# Side-chain substitutions in a minibinder for GlpE

The target is the thiosulfate sulfurtransferase GlpE from Gammaproteobacteria: METFTEITPEQAFELVENEGGTLCDIRDARRYAYSHAQEAFHLTNESYGHLLDEVDYDEPLIIMCYHGVSSRNTAQFLVEQGFEQVYSVKGGFDGWVHAGLPIETAY

The starting binder has 94 residues: SEEAERFLQEVVRRIREAMEENGPNWEEAAQQVLQEVIRRIEEEMEEEEETEEERRRRRRLIIILQPTFKFLVFTKRQEEEEEEEEEEEEEEEQ

Predicted structure:
């Protein structure tokens, strides 16, 4: 039975920096535009096709929401689509900021 | 290609509009839009003047539409679940 793995923000950062992982932010456009994790891909209905073109099924996908709850559902959906390494970030973007990891802002 | 991306964005927009306009019947309405788009693409593929390259391109559009539709349905249901979780104690009047 295949499922996603929950990881800390620090672990997500390492996957992105060292293992070719793609960090996906599923928060709404307003929240994403205001502030998001460095290099995070905004995953939306409109960008999902682009994600499928750019990420191979054996590459890590890391899913982040605001608090780490809804990202689990999206991570499970992606596992069901055939992605082999899917992760959900514990604490979401809130946890990312608390950990002091790099962000991008509109200001 | 830019043309394919614009086409996919337009299809997503049409499906989301069907979802919004049809209330409790949103999934059936969205499926009808998807099937109409696929049917139109298939008709264009059968036209005599199409090159093999054009036919292959249209086939790839159909291949991408299915997973895109699955994601749309998934996100719509996720939005409904989040609303239910946040409003369990509150009444929603339409």
């Amino acid at each position: 039975m295949e499922t996603f793995t929950e990881i800390t923000p620090e672990q997500a950062f390492e996957l992105v920096e060292n293992e070719g992982g793609t960090l996906c932010d599923i928060r709404d456009a307003r929240r994403y535009a205001y502030s998001h994790a460095q290099e995070a891909f905004h995953l939306t209905n409109e960008s999902y096709g682009h994600l499928l073109d750019e990420v191979d099924y054996d590459e890590p996908l890391i899913i982040m929401c605001y608090h780490g709850v809804s990202s689990r559902n999206t991570a499970q959906f992606l596992v069901e689509q055939g992605f082999e390494q899917v992760y959900s970030v514990k604490g979401g973007f809130d946890g990312w900021v608390h950990a002091g990891l790099p962000i991008e802002t509109a200001y | 290609s830019e043309e394919a991306e614009r086409f996919l964005q337009e299809v997503v927009r049409r499906i989301r509009e069907a979802m919004e306009e049809n209330g409790p019947n949103w999934e059936e309405a969205a499926q009808q839009v998807l099937q109409e788009v696929i049917r139109r693409i298939e008709e264009e593929m059968e036209e005599e003047e199409e090159t093999e390259e054009e036919r292959r391109r249209r086939r790839r559009l159909i291949i991408i539409l299915q997973p895109t539709f699955k994601f749309l349905v998934f996100t719509k249901r996720q939005e409904e679940e989040e609303e239910e979780e946040e409003e369990e104690e509150e009444e929603e009047e339409q």

The site on GlpE includes a loop running from L43 to E46 and the helical residues Y48, L52, N73, T74 and F77. Binder helix 1 meets the loop through V12 and through R16, which forms a salt bridge with target E46. Binder helix 3 contributes P67, F71, L72, F74 and T75.

Every statement about binding here comes from assessing a predicted complex, so structures and outcomes alike are computed rather than measured. Each design is compared with the parent sequence, meaning the best one so far, and all substitutions are in the binder.

## F71H

Predicted affinity after F71H stands far below that of the parent sequence. The helix 3 phenylalanine rests against target L43, N45, Y48 and F77, whereas the histidine variant cannot be placed reliably. A smaller, more polar ring probably suits this largely hydrophobic patch poorly, and F71 stays.

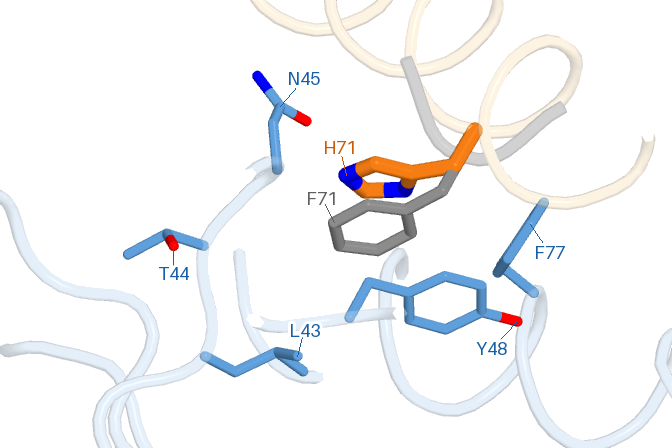
F71H is laid onto the parent pose beside target L43, T44, N45, Y48 and F77, with the old side chain gray, the new one orange and target residues blue. Throughout, dashed lines are the polar contacts of just the one model drawn; the text counts only contacts that most of the models share.

## K70N

Relative to the parent sequence, K70N seems to leave modelled complex formation unaffected. The helix 3 lysine only grazes target F77 and Q81, while asparagine packs against F77. The pose shifts and binder R60 gains a salt bridge to target D53, but these contacts bring no net benefit, so K70 is retained.

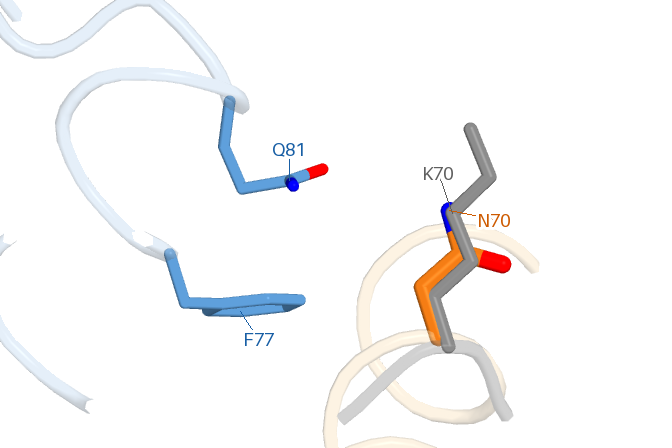
K70N is shown with target F77 and Q81.

## Q9L/V12I

The predicted affinity for Q9L/V12I is improved. In helix 1, Q9 has no steady partner, but leucine lies against target E46, and isoleucine keeps the contacts of V12 with target N45 and E46. Elsewhere, binder E5 gains a hydrogen bond to target H50, and binder F71 reaches target T44. Extra nonpolar surface against the loop may explain the gain, though neither substitution is tested alone. Both are carried forward.

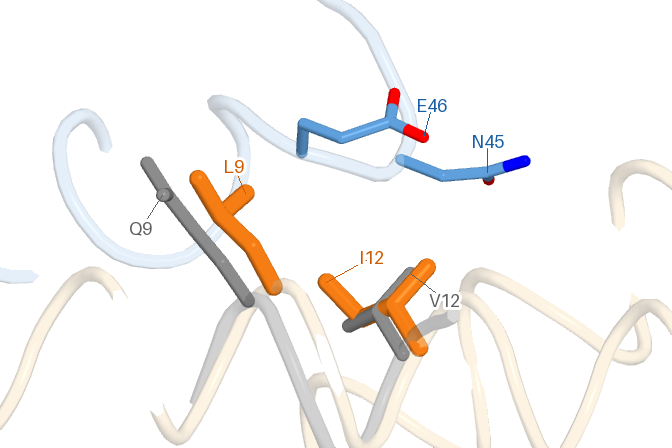
Q9L and V12I are shown with target N45 and E46.

## P67Y/F71S

Under P67Y/F71S, binding is expected to be much worse. In the parent, P67 touches target L52 and F71 spans the patch around target Y48. The variant has no dependable pose and is dropped. Losing the phenyl ring could be enough, given F71H, so the effect of tyrosine remains unknown.

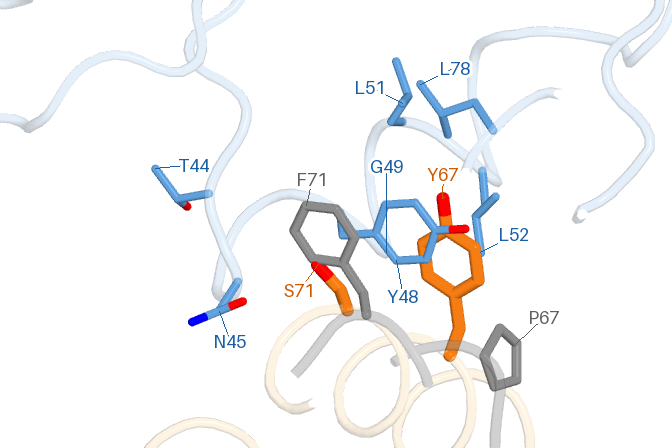
P67Y/F71S is laid onto the parent pose near target residues including N45, Y48 and L52.

## E91A

In the E91A variant, predicted recognition of the target is intact. Neither glutamate nor alanine makes a lasting contact from this position late in helix 3. Binder I12 loses its packing on target N45 at no evident cost, and the parent sequence stands.

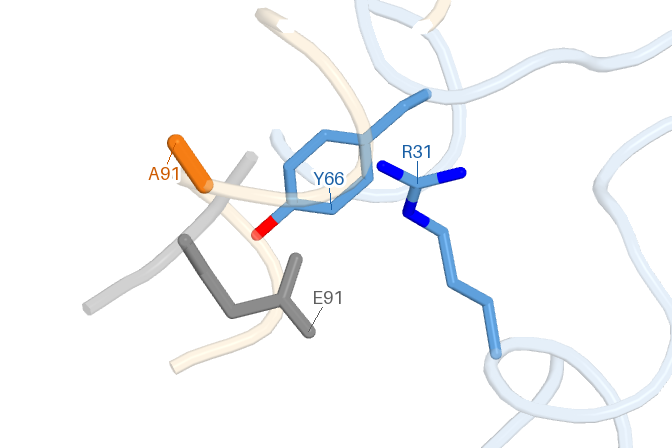
E91A is shown near target R31 and Y66, with the old binder laid onto the new pose.

## E5V

Computed affinity after E5V is about level with that of the parent sequence. Valine gives up the hydrogen bond from helix 1 to target H50 and finds no replacement, which suggests that this bond contributes little. E5 remains.

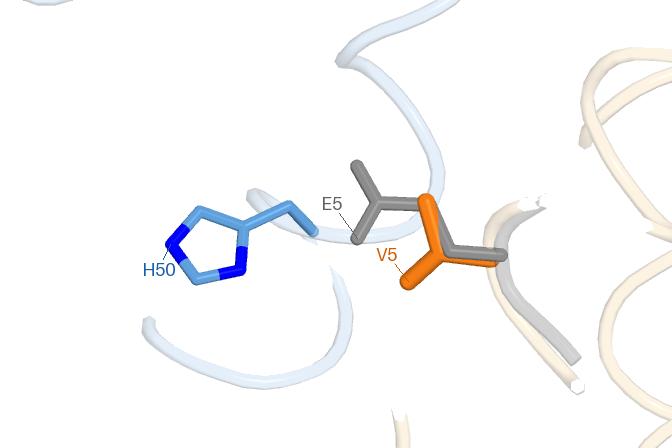
E5V is shown with target H50.

## I64F/L72F

Relative to the parent sequence, I64F/L72F is predicted to strongly disfavor complex formation. On helix 3, I64 lies against target G49 and L52, and L72 against target N45. With two phenylalanines, no reliable pose emerges. One or both rings may be too bulky for these spots, and the pair is discarded.

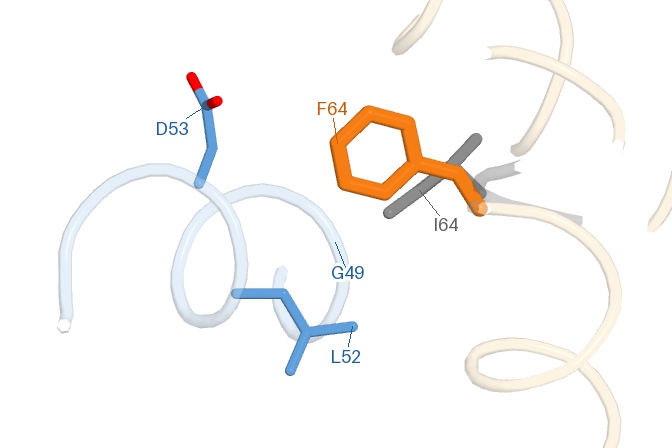
I64F is shown with target G49, L52 and D53.

## I12T/F71V

The predicted affinity for I12T/F71V is severely compromised. Threonine puts a smaller, polar group where I12 meets target N45 and E46, and valine lacks the reach of F71 across the neighboring patch. The binder's placement becomes uncertain. Loss of the ring is again a plausible cause, although I12T may add to it, and neither is kept.

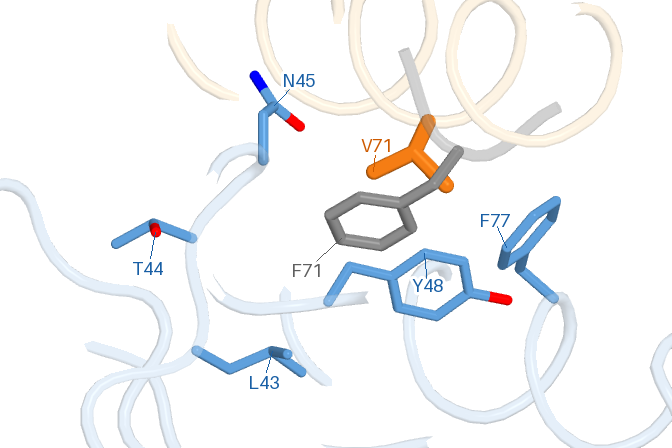
F71V is shown with target L43, T44, N45, Y48 and F77.

## L72M/E93Y

Under L72M/E93Y, modelled binding is better. Methionine preserves the contact of L72 with target N45. Near the end of helix 3, E93Y trades a salt bridge with target R30 for a glancing contact with target Y66, and binder T75 stops packing on target N45. These contacts do not explain the gain, and neither substitution can be credited alone. Both enter the parent sequence.

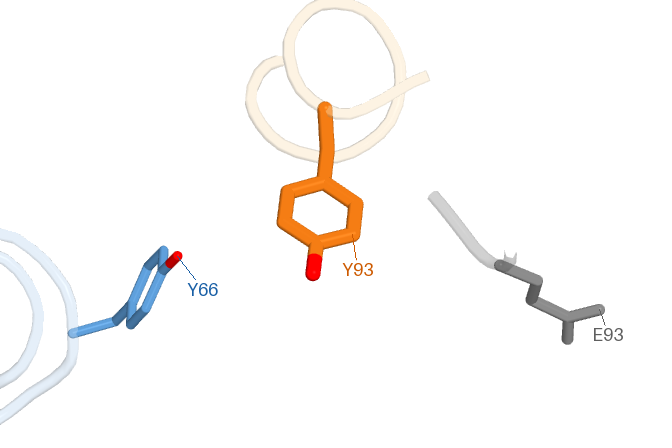
E93Y is shown near target Y66, with the old binder laid onto the new pose.

## P67G

In the P67G variant, predicted recognition of the target is better. Proline rests on target L52, whereas glycine only brushes Y48 and L52. However, binder R60 gains a hydrogen bond to the backbone of target L52, and binder K70 settles against target F77. Proline lacks the amide hydrogen that a regular helix uses, so removing it may let helix 3 lie more favorably, even though glycine is itself a weak helix former. G67 is carried forward.

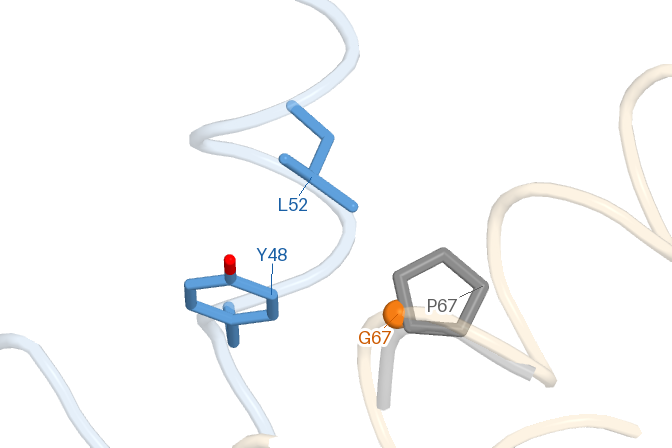
P67G is shown with target Y48 and L52.

## Q94S

Expected affinity after Q94S stands roughly level with that of the parent sequence. This terminal residue lies beyond helix 3 and has no steady target contact as either glutamine or serine, which fits the neutral result. Q94 stays.

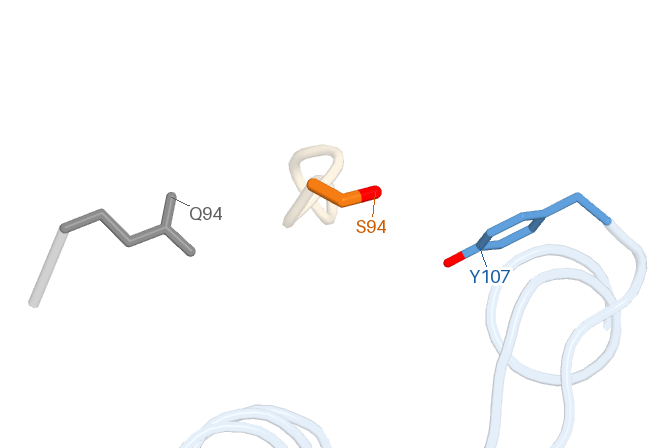
Q94S is shown with target Y107, with the old binder laid onto the new pose.

## K70Q/F74G

Relative to the parent sequence, K70Q/F74G seems to strongly disfavor the modelled complex. Glutamine still touches target F77, but glycine loses all the packing of binder F74 against target N73, T74 and F77. The pose shifts, breaking the hydrogen bonds from binder T75 and Q78 to target N45 and N73, respectively, and the salt bridge from binder E90 to target R31. The missing ring is the likelier cause, though it is not isolated. The pair is dropped.

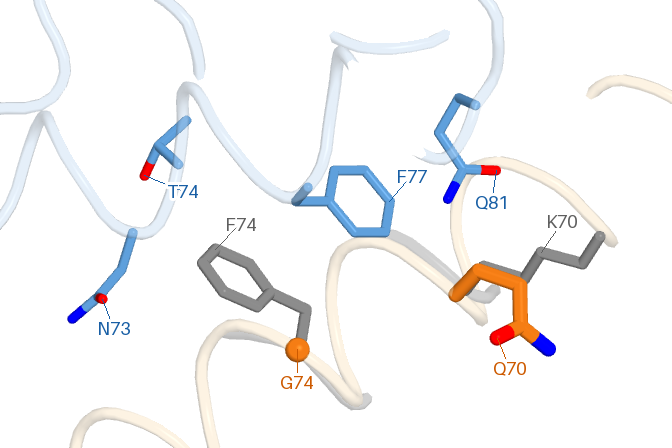
K70Q and F74G are shown with target N73, T74, F77 and Q81.

## G67F/F71M

The computed affinity for G67F/F71M is sharply reduced. No trustworthy pose remains, so only the old contacts offer clues. Phenylalanine may crowd target Y48 and L52 where glycine scarcely meets them, and methionine, though hydrophobic, lacks the flat face that F71 offers target Y48 and F77. Either could be responsible, and neither is adopted.

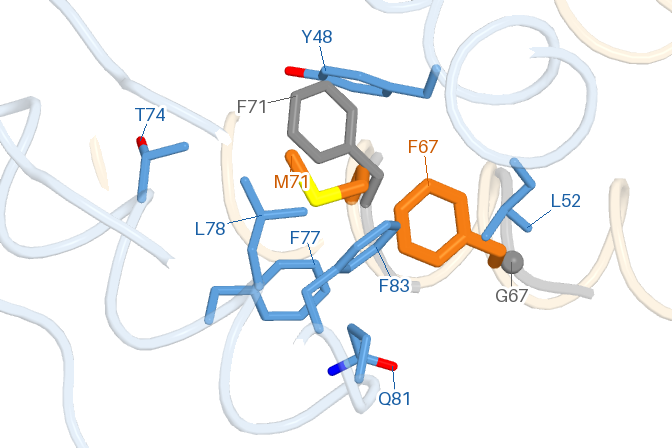
G67F and F71M are shown with target residues including Y48, L52, F77 and L78.

## T68W/E82T

Under T68W/E82T, predicted binding is far worse. In helix 3, T68 only skims target N45, Y48 and G49, while tryptophan packs against Y48 and hydrogen bonds to the N45 backbone. Binder I64 also reaches target D53. Against these gains, E82T removes a hydrogen bond to target N73, and binder I12, R60 and F71 lose contacts with target E46, the L52 backbone and T44, respectively. The large indole may make its own contacts at the expense of others, but its effect is not separated from that of E82T. Both are discarded.

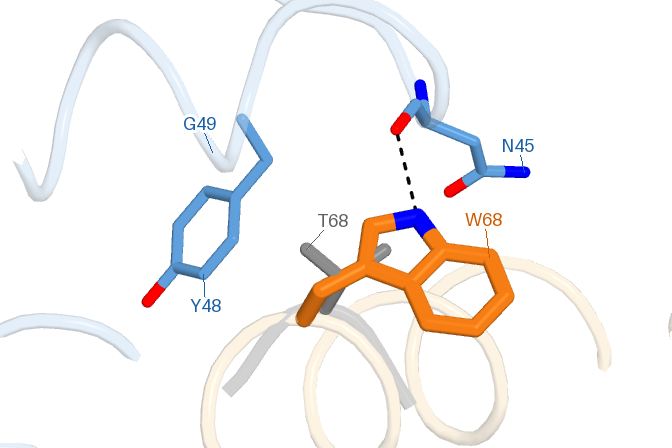
T68W is shown with target N45, Y48 and G49.

## E92A

In the E92A variant, modelled recognition of the target is essentially unchanged. Neither side chain engages the target steadily from this end of helix 3, so the charge appears dispensable. The parent sequence is retained.

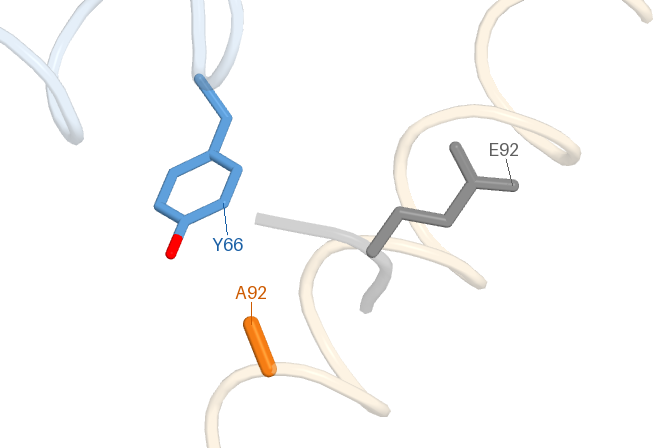
E92A is shown near target Y66, with the old binder laid onto the new pose.

## E82F

Predicted affinity after E82F stands about level with that of the parent sequence. The hydrogen bond to target N73 gives way to a faint contact with the same residue. That bond therefore seems unnecessary, which points toward tryptophan as the main liability in T68W/E82T. E82 stays.

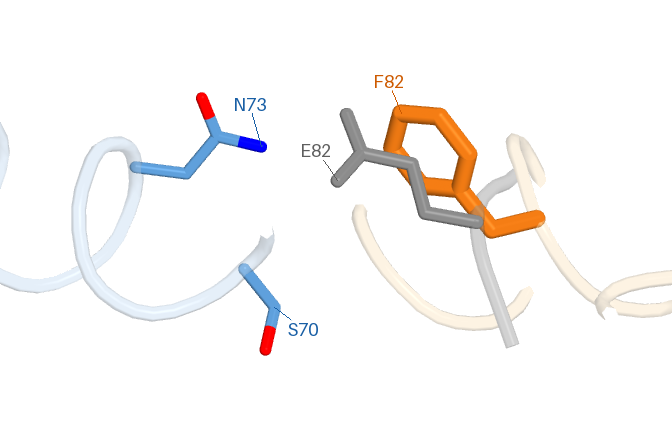
E82F is shown with target S70 and N73.

## G67V/F74K

Relative to the parent sequence, G67V/F74K is expected to heavily disfavor complex formation. Valine adds a branched side chain near target Y48 and L52, and a flexible, charged lysine replaces the ring that covers target N73, T74 and F77. The variant cannot be positioned with confidence and is dropped. The result fits a need for binder F74, though valine may contribute.

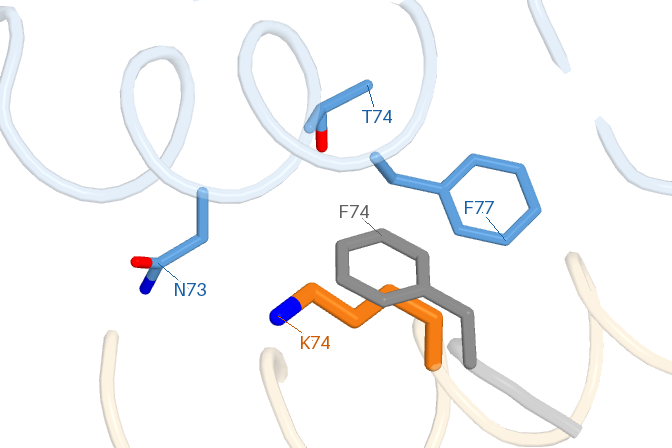
F74K is shown with target N73, T74 and F77.

## Q9L/V12I/P67G/L72M/E93Y

The best design combines these five substitutions. It has a confidently modelled interface and is predicted to bind far better than the starting binder.

Its sequence is: SEEAERFLLEVIRRIREAMEENGPNWEEAAQQVLQEVIRRIEEEMEEEEETEEERRRRRRLIIILQGTFKFMVFTKRQEEEEEEEEEEEEEEYQ

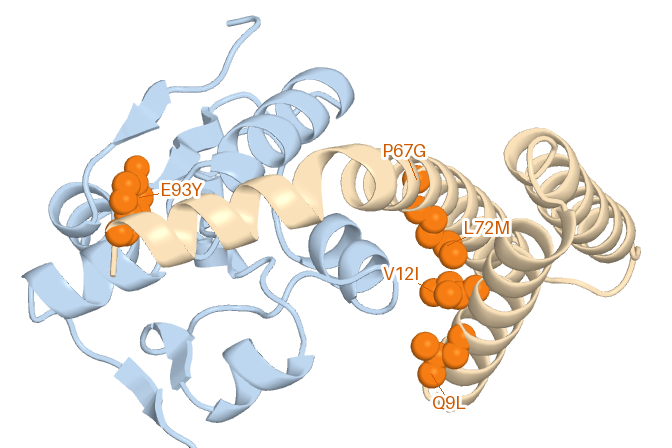
The whole final complex is shown with the target pale blue, the binder pale orange and the side chains that differ from the start as orange spheres.

## What GlpE wants from a binder

The predictions favor an interface centered on two phenylalanines in helix 3. Binder F71 covers target L43, T44, N45, Y48 and F77, and binder F74 covers target N73, T74 and F77. Every design that replaces either fares far worse, although only F71 is tested alone. Nearby, glycine is preferred to proline at binder position 67.

Along the target loop, the favored design sets aliphatic L9 and I12 against target E46, which also pairs with binder R16, while binder M72 and T75 meet target N45. L9/I12 and M72/Y93 are supported only as pairs, with Y93 resting on target H67 in the final model.

Polar contacts flank the center. Binder R60 engages the target L52 backbone and D53, binder Q78 and E82 bond to target N73, and binder E86 and E90 reach target S70 and R31, respectively. Of these only E82 is varied, and its bond appears optional. Binder positions 5, 70, 91, 92 and 94 also tolerate the single substitutions tried.

The predictions argue against giving up either central ring and, less firmly because the evidence comes from paired substitutions, against adding bulk at binder positions 64, 67 and 68 or a ring at 72. They favor preserving the fit of helix 3 as a whole over adding a local contact that disturbs it.